Q: What chemical problem does this site on RelE, an mRNA-degrading toxin from Balneolaceae, pose for an antibody Fv?

A: It is largely helical and rich in arginine and lysine, whose charged tips need polar partners while their greasy stems favor burial. Every structure and binding outcome here is computed, not measured.

Q: Here are the sequences, numbered sequentially along each chain.

Target: MKIIYAISFKKDLSKINDRNTRQQIKRAIQKAKKVDDFKKITNIKSIKGEKNAFRLRAGDYRIGLYLHEDTLELVRVAHRKDIYRLFP

Starting design: VH: QVQLVQSGAEVKKPGASVKVSCKASGYTFTDYYMQWVRQAPGQGLEWMGEINPKNGNTEYTENFKDRVTMTRDTSTSTVYMELSSLRSEDTAVYYCARLDQGKPGKEAFDVWGQGTLVTVSS VL: DIQMTQSPSSLSASVGDRVTITCGASENILFYLNWYQQKPGKAPKLLIYGASKLEDGVPSRFSGSGSGTDFTLTISSLQPEDFATYYCQNTYLSPLTFGQGTKVEIK

A model of the two together, with the target as the first chain:
């Protein structure tokens, strides 16, 4: 899968001070990048009422993203307790 | 007086294993990740991996993941690094180092052991 | 993996010179960059953490600057004890890679 990083995602990521958390986020993105089909992505859930919006799990964190054909646009990243008010 | 004291120099033959110890003193052993870094003669520094002494969790680089094992003994405040299937290119000084995360945004190796020379020769 | 590239690999300088060493990261590491000094036969010594923060006990002639991918270590007035090899290190993501080193020699 191709990956696009939104400015908002980069800003969210820069606020995460824990290296282990950053590493978990990197691993989740790398796993999604390695597959050639969105249907093969594990640890991902659709958002009710949103056609192309999903949350990808990275430990206790969630990556809010949009799917565009074979491309994932990463928009937000936050703790699972916070992501629902930030994304979509 | 924070200190890391490593075990003495080792001479090994190819195919053998080596286990280097690093004893910590002067601080709370379980509060800081421990790093292992090696340096071949005349070469730069190579990060091998780390261990969390609180729970024993490890992370290794791809170059070492199949040959390295890091462990700790909290009762003696000691970490160990074992490298197996030794080759001549494993000849190096092996350092342990403490990761200091005590200030916002700090991720730095603030205290190092004295180094342990491991020589691999036939 | 994040690659760290130092420049120059070596340099010759005189006591009192201003010395500048650069370090480039293959991807954005924000400010998660350290500088170490190493003398022959000795363990590395931390100088700078977080790209620009001076470690306690390190002389103020050492300074670090930069963010993102481009970083600089500066020695404002080189002293005899500063002839050593200097390493940068990424601490943004594992592996915690080092640059190849810059050897500072007496002219």
């Amino acid at each position: 899968m191709k990956i696009i990083y939104a400015i908002s995602f980069k800003k969210d990521l820069s606020k995460i001070n824990d290296r282990n958390t950053r590493q978990q986020i990197k691993r989740a993105i790398q796993k999604a990048k390695k597959v050639d089909d969105f249907k093969k992505i594990t640890n991902i859930k659709s958002i009710k009422g949103e056609k192309n919006a999903f949350r990808l799990r990275a430990g206790d964190y969630r990556i809010g993203l949009y799917l565009h054909e074979d491309t994932l646009e990463l928009v937000r990243v936050a703790h699972r307790k916070d992501i629902y008010r930030l994304f979509p | 007086q924070v200190q890391l004291v490593q075990s003495g120099a080792e001479v090994k033959k190819p195919g053998a294993s080596v286990k280097v110890s690093c004893k910590a003193s002067g601080y709370t052993f379980t509060d800081y990740y421990m790093q292992w870094v090696r340096q071949a003669p005349g070469q730069g520094l190579e990060w091998m991996g780390e261990i969390n002494p609180k729970n024993g969790n490890t992370e290794y680089t791809e170059n070492f993941k199949d040959r390295v094992t890091m462990t700790r003994d909290t009762s003696t405040s000691t970490v160990y690094m074992e490298l197996s299937s030794l080759r001549s290119e494993d000849t190096a000084v092996y350092y342990c180092a403490r990761l200091d995360q005590g200030k916002p945004g700090k991720e730095a190796f603030d205290v190092w052991g004295q180094g342990t020379l491991v020589t691999v020769s036939s | 993996d994040i690659q760290m590239t130092q420049s120059p690999s070596s340099l010759s300088a005189s006591v009192g010179d201003r010395v500048t060493i650069t370090c480039g990261a293959s991807e954005n590491i924000l400010f998660y960059l350290n500088w170490y000094q190493q003398k022959p036969g000795k363990a590395p010594k931390l100088l700078i953490y977080g790209a620009s923060k001076l470690e306690d006990g390190v002389p103020s002639r050492f300074s670090g600057s930069g963010s993102g991918t481009d970083f600089t270590l500066t020695i404002s007035s080189l002293q005899p004890e500063d002839f050593a090899t200097y390493y940068c290190q990424n601490t943004y993501l594992s592996p915690l890679t080092f640059g190849q080193g810059t050897k500072v020699e007496i002219k």

The first mutant has light-chain Y92R, S94R and L96V. Tyr92 packs against target Arg22 and hydrogen-bonds to it through the backbone, Ser94 bonds to Arg19 and Gln23, and Leu96 rests on Arg19. Which way does predicted affinity move?

A: Sharply downward, with no reliable pose. The added arginines probably repel the target's own.

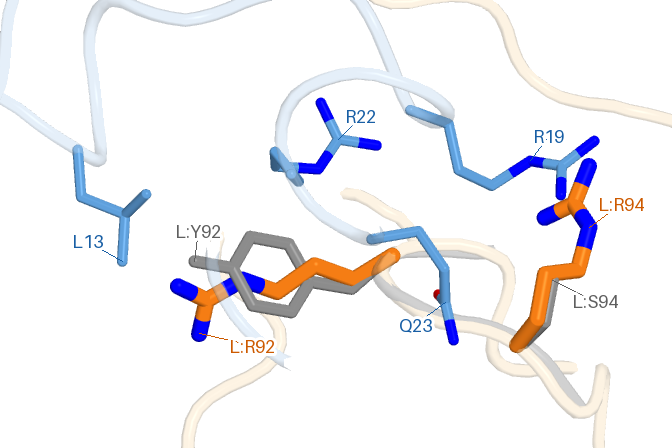
Light-chain Y92R and S94R overlaid on the earlier pose near target Arg19 and Arg22, with old side chains gray, new ones orange and target residues blue. Only one of the repeated predictions is pictured each time, with dashes for its possible hydrogen bonds; the text counts only contacts that most of the models share.

Q: Would light-chain Y32W, L93G and L96T help or hurt? Tyr32 bonds to and packs against target Arg22, Leu93 covers Arg22, Gln23 and Lys26, and Leu96 meets Arg19.

A: Hurt, by prediction, and the pose becomes uncertain. Losing both leucines plausibly strips away nonpolar cover, though tryptophan may contribute.

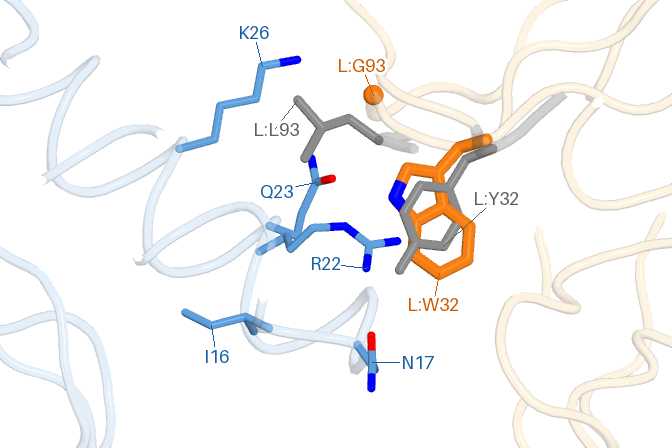
Light-chain Y32W and L93G on the earlier pose near target Arg22, Gln23 and Lys26.

Q: Heavy-chain Glu107 forms a salt bridge with target Arg19, while light-chain Leu30 touches Ser14 and Tyr92 holds Arg22. Does heavy-chain E107Q with light-chain L30K and Y92D hurt binding?

A: Yes, predicted binding falls steeply, and no trustworthy pose emerges. Aspartate's attraction to arginine apparently cannot offset a lost ring, a lost salt bridge and an added positive charge.

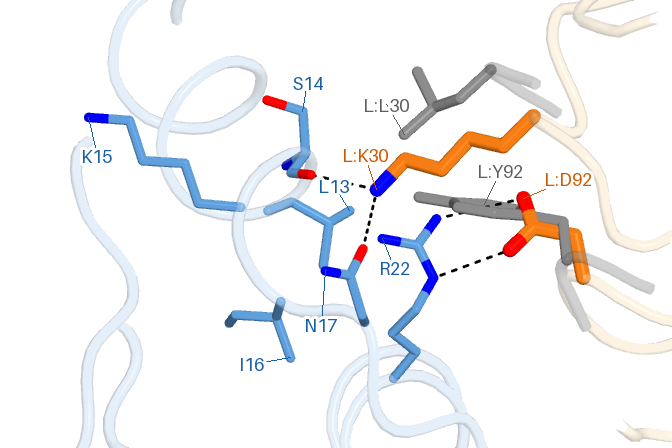
Light-chain L30K and Y92D near target Ser14 and Arg22.

Q: Where does affinity go with heavy-chain Y33S and light-chain Y92R? Those tyrosines contact target Asn20 and Arg22, respectively.

A: Far downward in the prediction, without a dependable pose. Arginine again faces Arg22, suggesting repulsion, but losing the Asn20 hydrogen bond could also matter.

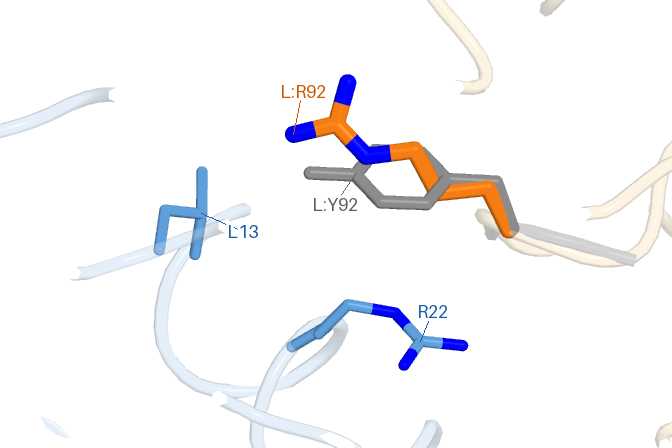
Light-chain Y92R on the earlier pose near target Leu13 and Arg22.

Q: Would heavy-chain E107Q with light-chain T91D help or hurt? Glu107 pairs with target Arg19, and Thr91 only grazes Arg19 and Arg22.

A: It is predicted to hurt greatly, leaving the pose unresolved. An acid's placement may matter more than net charge, since a poorly paired aspartate is costly to bury.

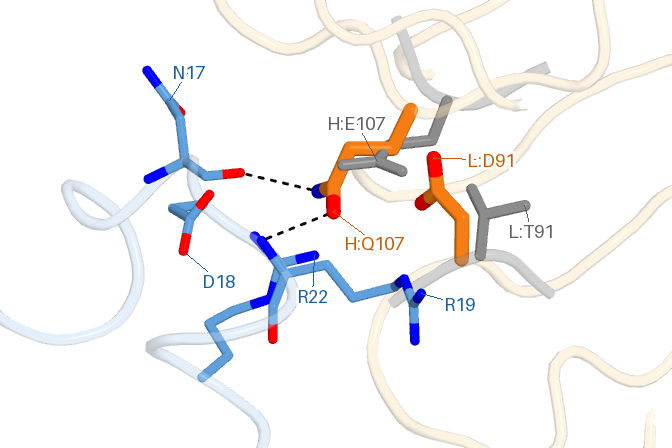
Heavy-chain E107Q and light-chain T91D near target Arg19 and Arg22.

Q: Does heavy-chain E107D with light-chain S94T hurt? Both old residues bind target Arg19, and Ser94 also reaches Gln23.

A: Yes, modelled binding weakens, with no convincing pose. Both swaps preserve the chemistry, so shorter reach or threonine's extra methyl may disturb the fit in this setting.

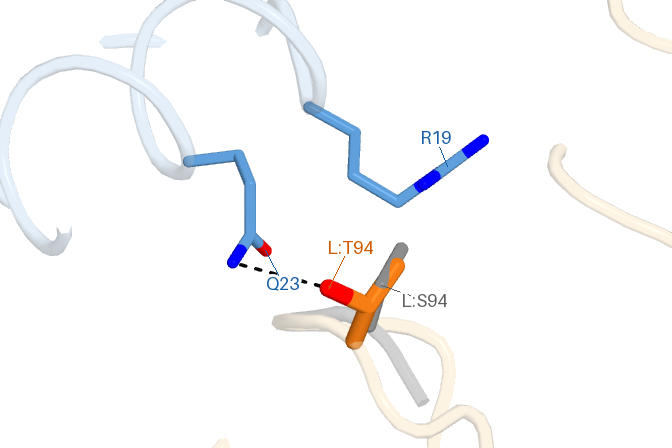
Light-chain S94T near target Arg19 and Gln23.

Q: Which direction does affinity take with light-chain L30W, Y32F and T91V? Leu30 touches target Ser14, Tyr32 bonds to Arg22, and Thr91 makes only glancing contact.

A: Strongly upward, as computed, and this becomes the working design. Trp30 spreads across target Tyr5, Phe9, Lys10 and Leu13, Phe32 packs against Ser14 and Arg22, and Val91's backbone bonds to Arg22. Heavy-chain Gln101 gains hydrogen bonds to Asn17, and Pro104 meets Lys15. The broad indole covering a hydrophobic patch is a likely contributor, although no swap is isolated.

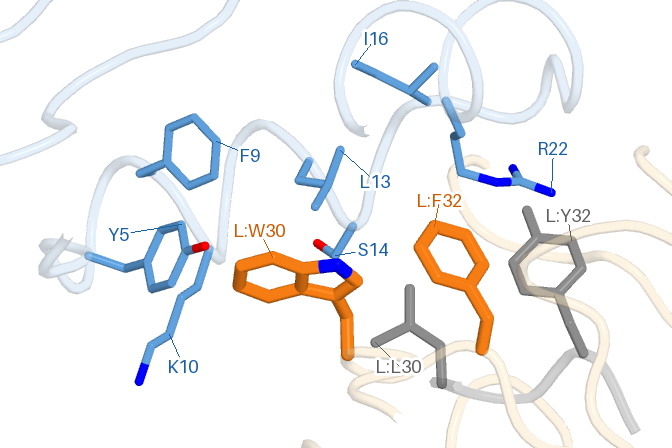
Light-chain Y32F and L30W near target Tyr5, Phe9, Lys10, Leu13 and Arg22.

Q: Heavy-chain Glu107 now bridges target Arg19 and Arg22, while light-chain Lys53 has no lasting contact. Would heavy-chain E107D with light-chain K53N help or hurt?

A: Help, the prediction says, and both swaps join the working design. Asp107 pairs with Arg22 alone, and Asn53 stays clear. Light-chain Phe31 gains Lys10 and Phe32 gains Leu13, while the heavy chain trades some hydrogen bonding to Asn17 for packing and releases Lys15. Removing a lysine may ease repulsion. E107D also appears in an earlier, weaker mutant, so its company seems to matter.

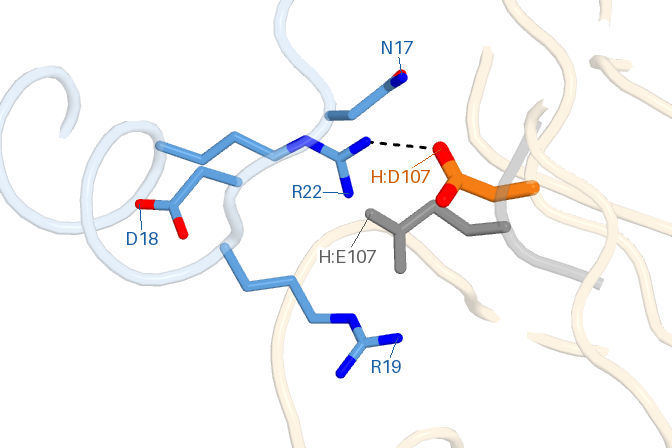
Heavy-chain E107D near target Arg19 and Arg22.

Q: Do light-chain F32D and Y92A hurt? Phe32 lies against target Leu13, Ser14 and Arg22, and Tyr92 also holds Arg22.

A: Yes, severely in the model, which finds no credible pose. Arginine's flat guanidinium group packs well against aromatic rings, and an added acid seems a poor substitute for these two.

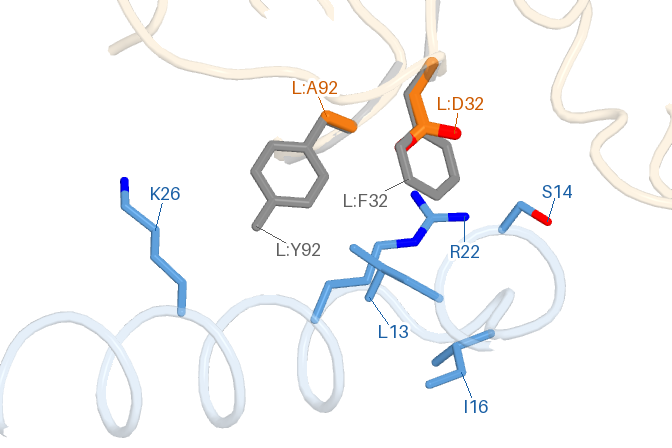
Light-chain F32D and Y92A on the earlier pose near target Leu13, Ser14 and Arg22.

Q: How does affinity move with light-chain F32Y and S94G? Phe32 has those same contacts, and Ser94 at this stage just brushes target Arg19.

A: Steeply downward, by prediction. The pose shifts, Tyr32 scarcely reaches Leu13, and Gly94 remains marginal. Light-chain Trp30 loses target Phe9, and Phe31 loses Lys10. The hydroxyl may fit poorly here, or glycine may loosen its loop.

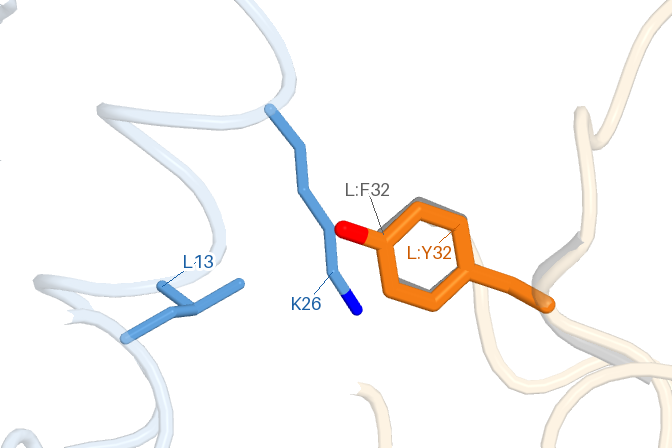
Light-chain F32Y near target Leu13 and Lys26, with the old binder laid onto the new pose.

Q: Would light-chain F31W, Y92D and S94Q help or hurt? Phe31 rests on target Lys10, Tyr92 on Arg22, and Ser94 skims Arg19.

A: They are expected to hurt badly, and the pose is undetermined. Losing the ring at 92 is a recurring suspect, though the two larger side chains could also crowd the interface.

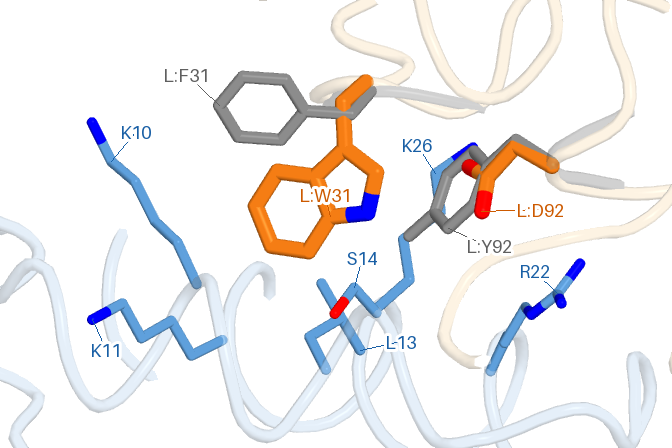
Light-chain Y92D and F31W on the earlier pose near target Lys10 and Arg22.

Q: Does heavy-chain Y33P and K103R with light-chain Y92W hurt? Neither heavy-chain residue has a steady contact now, while Tyr92 holds target Arg22.

A: No, predicted binding improves, and the working design takes all three. Trp92 keeps the packing and backbone bond to Arg22, Pro33 and Arg103 make no stable contact, and light-chain Phe32 loses Leu13. A broader ring might cover arginine better, but the contacts alone do not explain the gain.

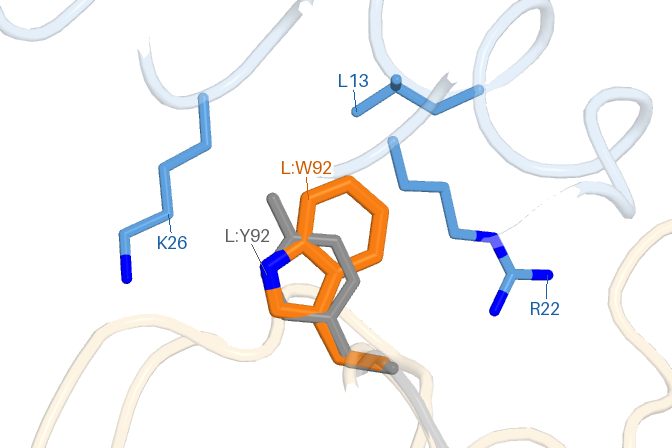
Light-chain Y92W near target Leu13, Arg22 and Lys26.

Q: Which way does affinity go with heavy-chain R103L and light-chain W30L and V91T? Arg103 has no regular partner, Trp30 covers the patch around target Phe9, and Val91's backbone bonds to Arg22.

A: Downward, as modelled, with a shifted pose. Leu30 retains only Tyr5, Thr91's backbone bonds to Lys26 instead, and Leu103 grazes Arg22. Heavy-chain Asp31 and Gln101 find new contacts with the arginines, but Glu50 and Glu59 lose their salt bridges to Arg19, and Gln101 loses its Asn17 bond. Leucine may be too small to anchor the patch.

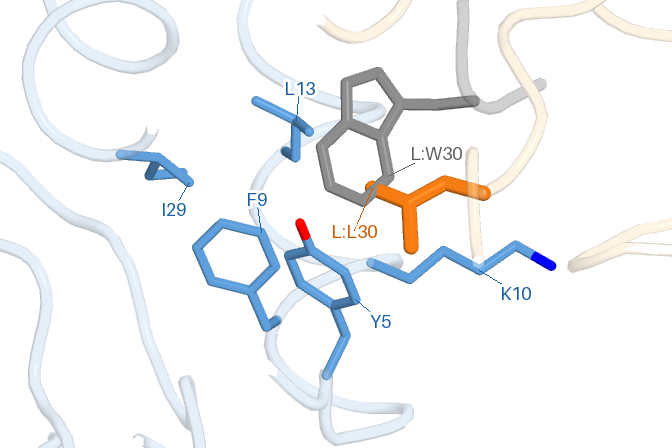
Light-chain W30L near target Tyr5, Phe9, Lys10 and Leu13.

Q: Would heavy-chain L99V with light-chain F31M and S94L help or hurt? Leu99 and Phe31 lightly touch target Arg19 and Lys10, respectively, and Ser94 now hydrogen-bonds to Arg19.

A: Hurt, according to the prediction. Val99 falls out of contact, Met31 packs against Lys10 and Ser14, and Leu94 against Arg19. Heavy-chain Asp107 gains Arg19 and light-chain Phe32 regains Leu13, but heavy-chain Glu50 and Glu59 lose Arg19, and Gln101 loses its Asn17 bond. The added packing seemingly cannot replace that polar network.

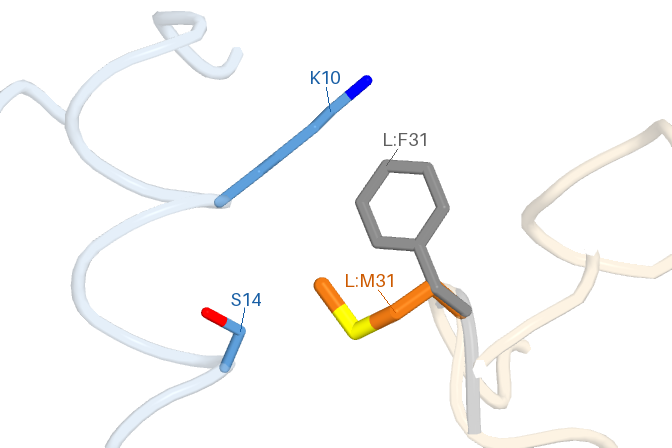
Light-chain F31M near target Lys10 and Ser14.

Q: Does heavy-chain P104A with light-chain W92Y and L93W hurt? Pro104 skims target Ser14, Trp92 holds Arg22, and Leu93 lies against Arg22 and Gln23.

A: Yes, computed binding drops sharply, with no firm pose. Tyrosine at 92 is tolerated in earlier designs, so excess bulk at 93 or a slacker loop without proline seems likelier to explain so large a fall.

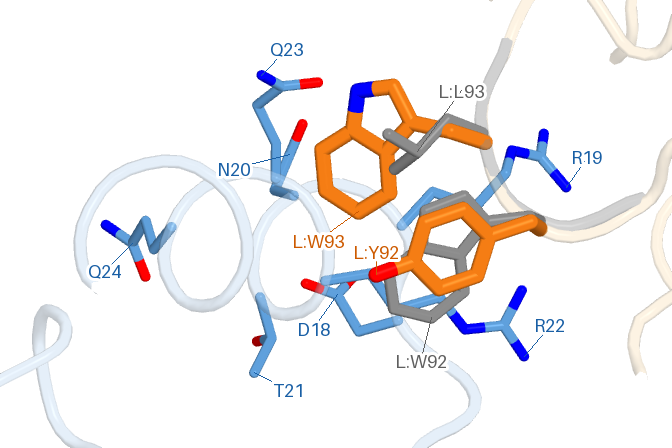
Light-chain L93W and W92Y on the earlier pose near target Arg22 and Gln23.

Q: Which design is best overall?

A: The one carrying heavy-chain Y33P, K103R and E107D with light-chain L30W, Y32F, K53N, T91V and Y92W. It is predicted to bind far better than the start, with a confidently modelled interface.

Final design: VH: QVQLVQSGAEVKKPGASVKVSCKASGYTFTDYPMQWVRQAPGQGLEWMGEINPKNGNTEYTENFKDRVTMTRDTSTSTVYMELSSLRSEDTAVYYCARLDQGRPGKDAFDVWGQGTLVTVSS VL: DIQMTQSPSSLSASVGDRVTITCGASENIWFFLNWYQQKPGKAPKLLIYGASNLEDGVPSRFSGSGSGTDFTLTISSLQPEDFATYYCQNVWLSPLTFGQGTKVEIK

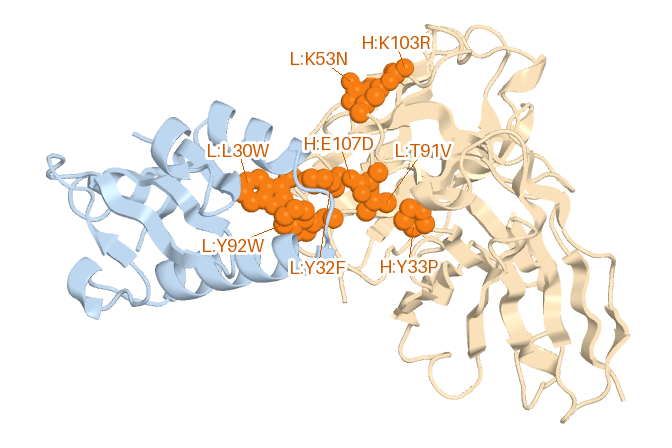
The final complex, with the target pale blue, the binder pale orange and side chains that differ from the start as orange spheres.

Q: What does this target want from a binder?

A: The predictions favor a large aromatic at light-chain 30, covering target Tyr5, Phe9, Lys10 and Leu13. Around Arg22, they favor light-chain Phe32, Trp92 and Leu93, backbone hydrogen bonds from 91 and 92, and an acid at heavy-chain 107. Around Arg19, they favor heavy-chain Glu50 and Glu59, with small, polar Ser94 and nonpolar Leu96 from the light chain. At the edges, light-chain Glu27 pairs with Lys26, while heavy-chain Gln101 and Gly105 bond to the backbone at Asn17 and Ser14.

They disfavor positive charges facing the arginines, acids replacing the rings, neutralizing heavy-chain 107, and changing the size of light-chain 93 or 94. Because the swaps come in groups, these preferences are inferences about each position.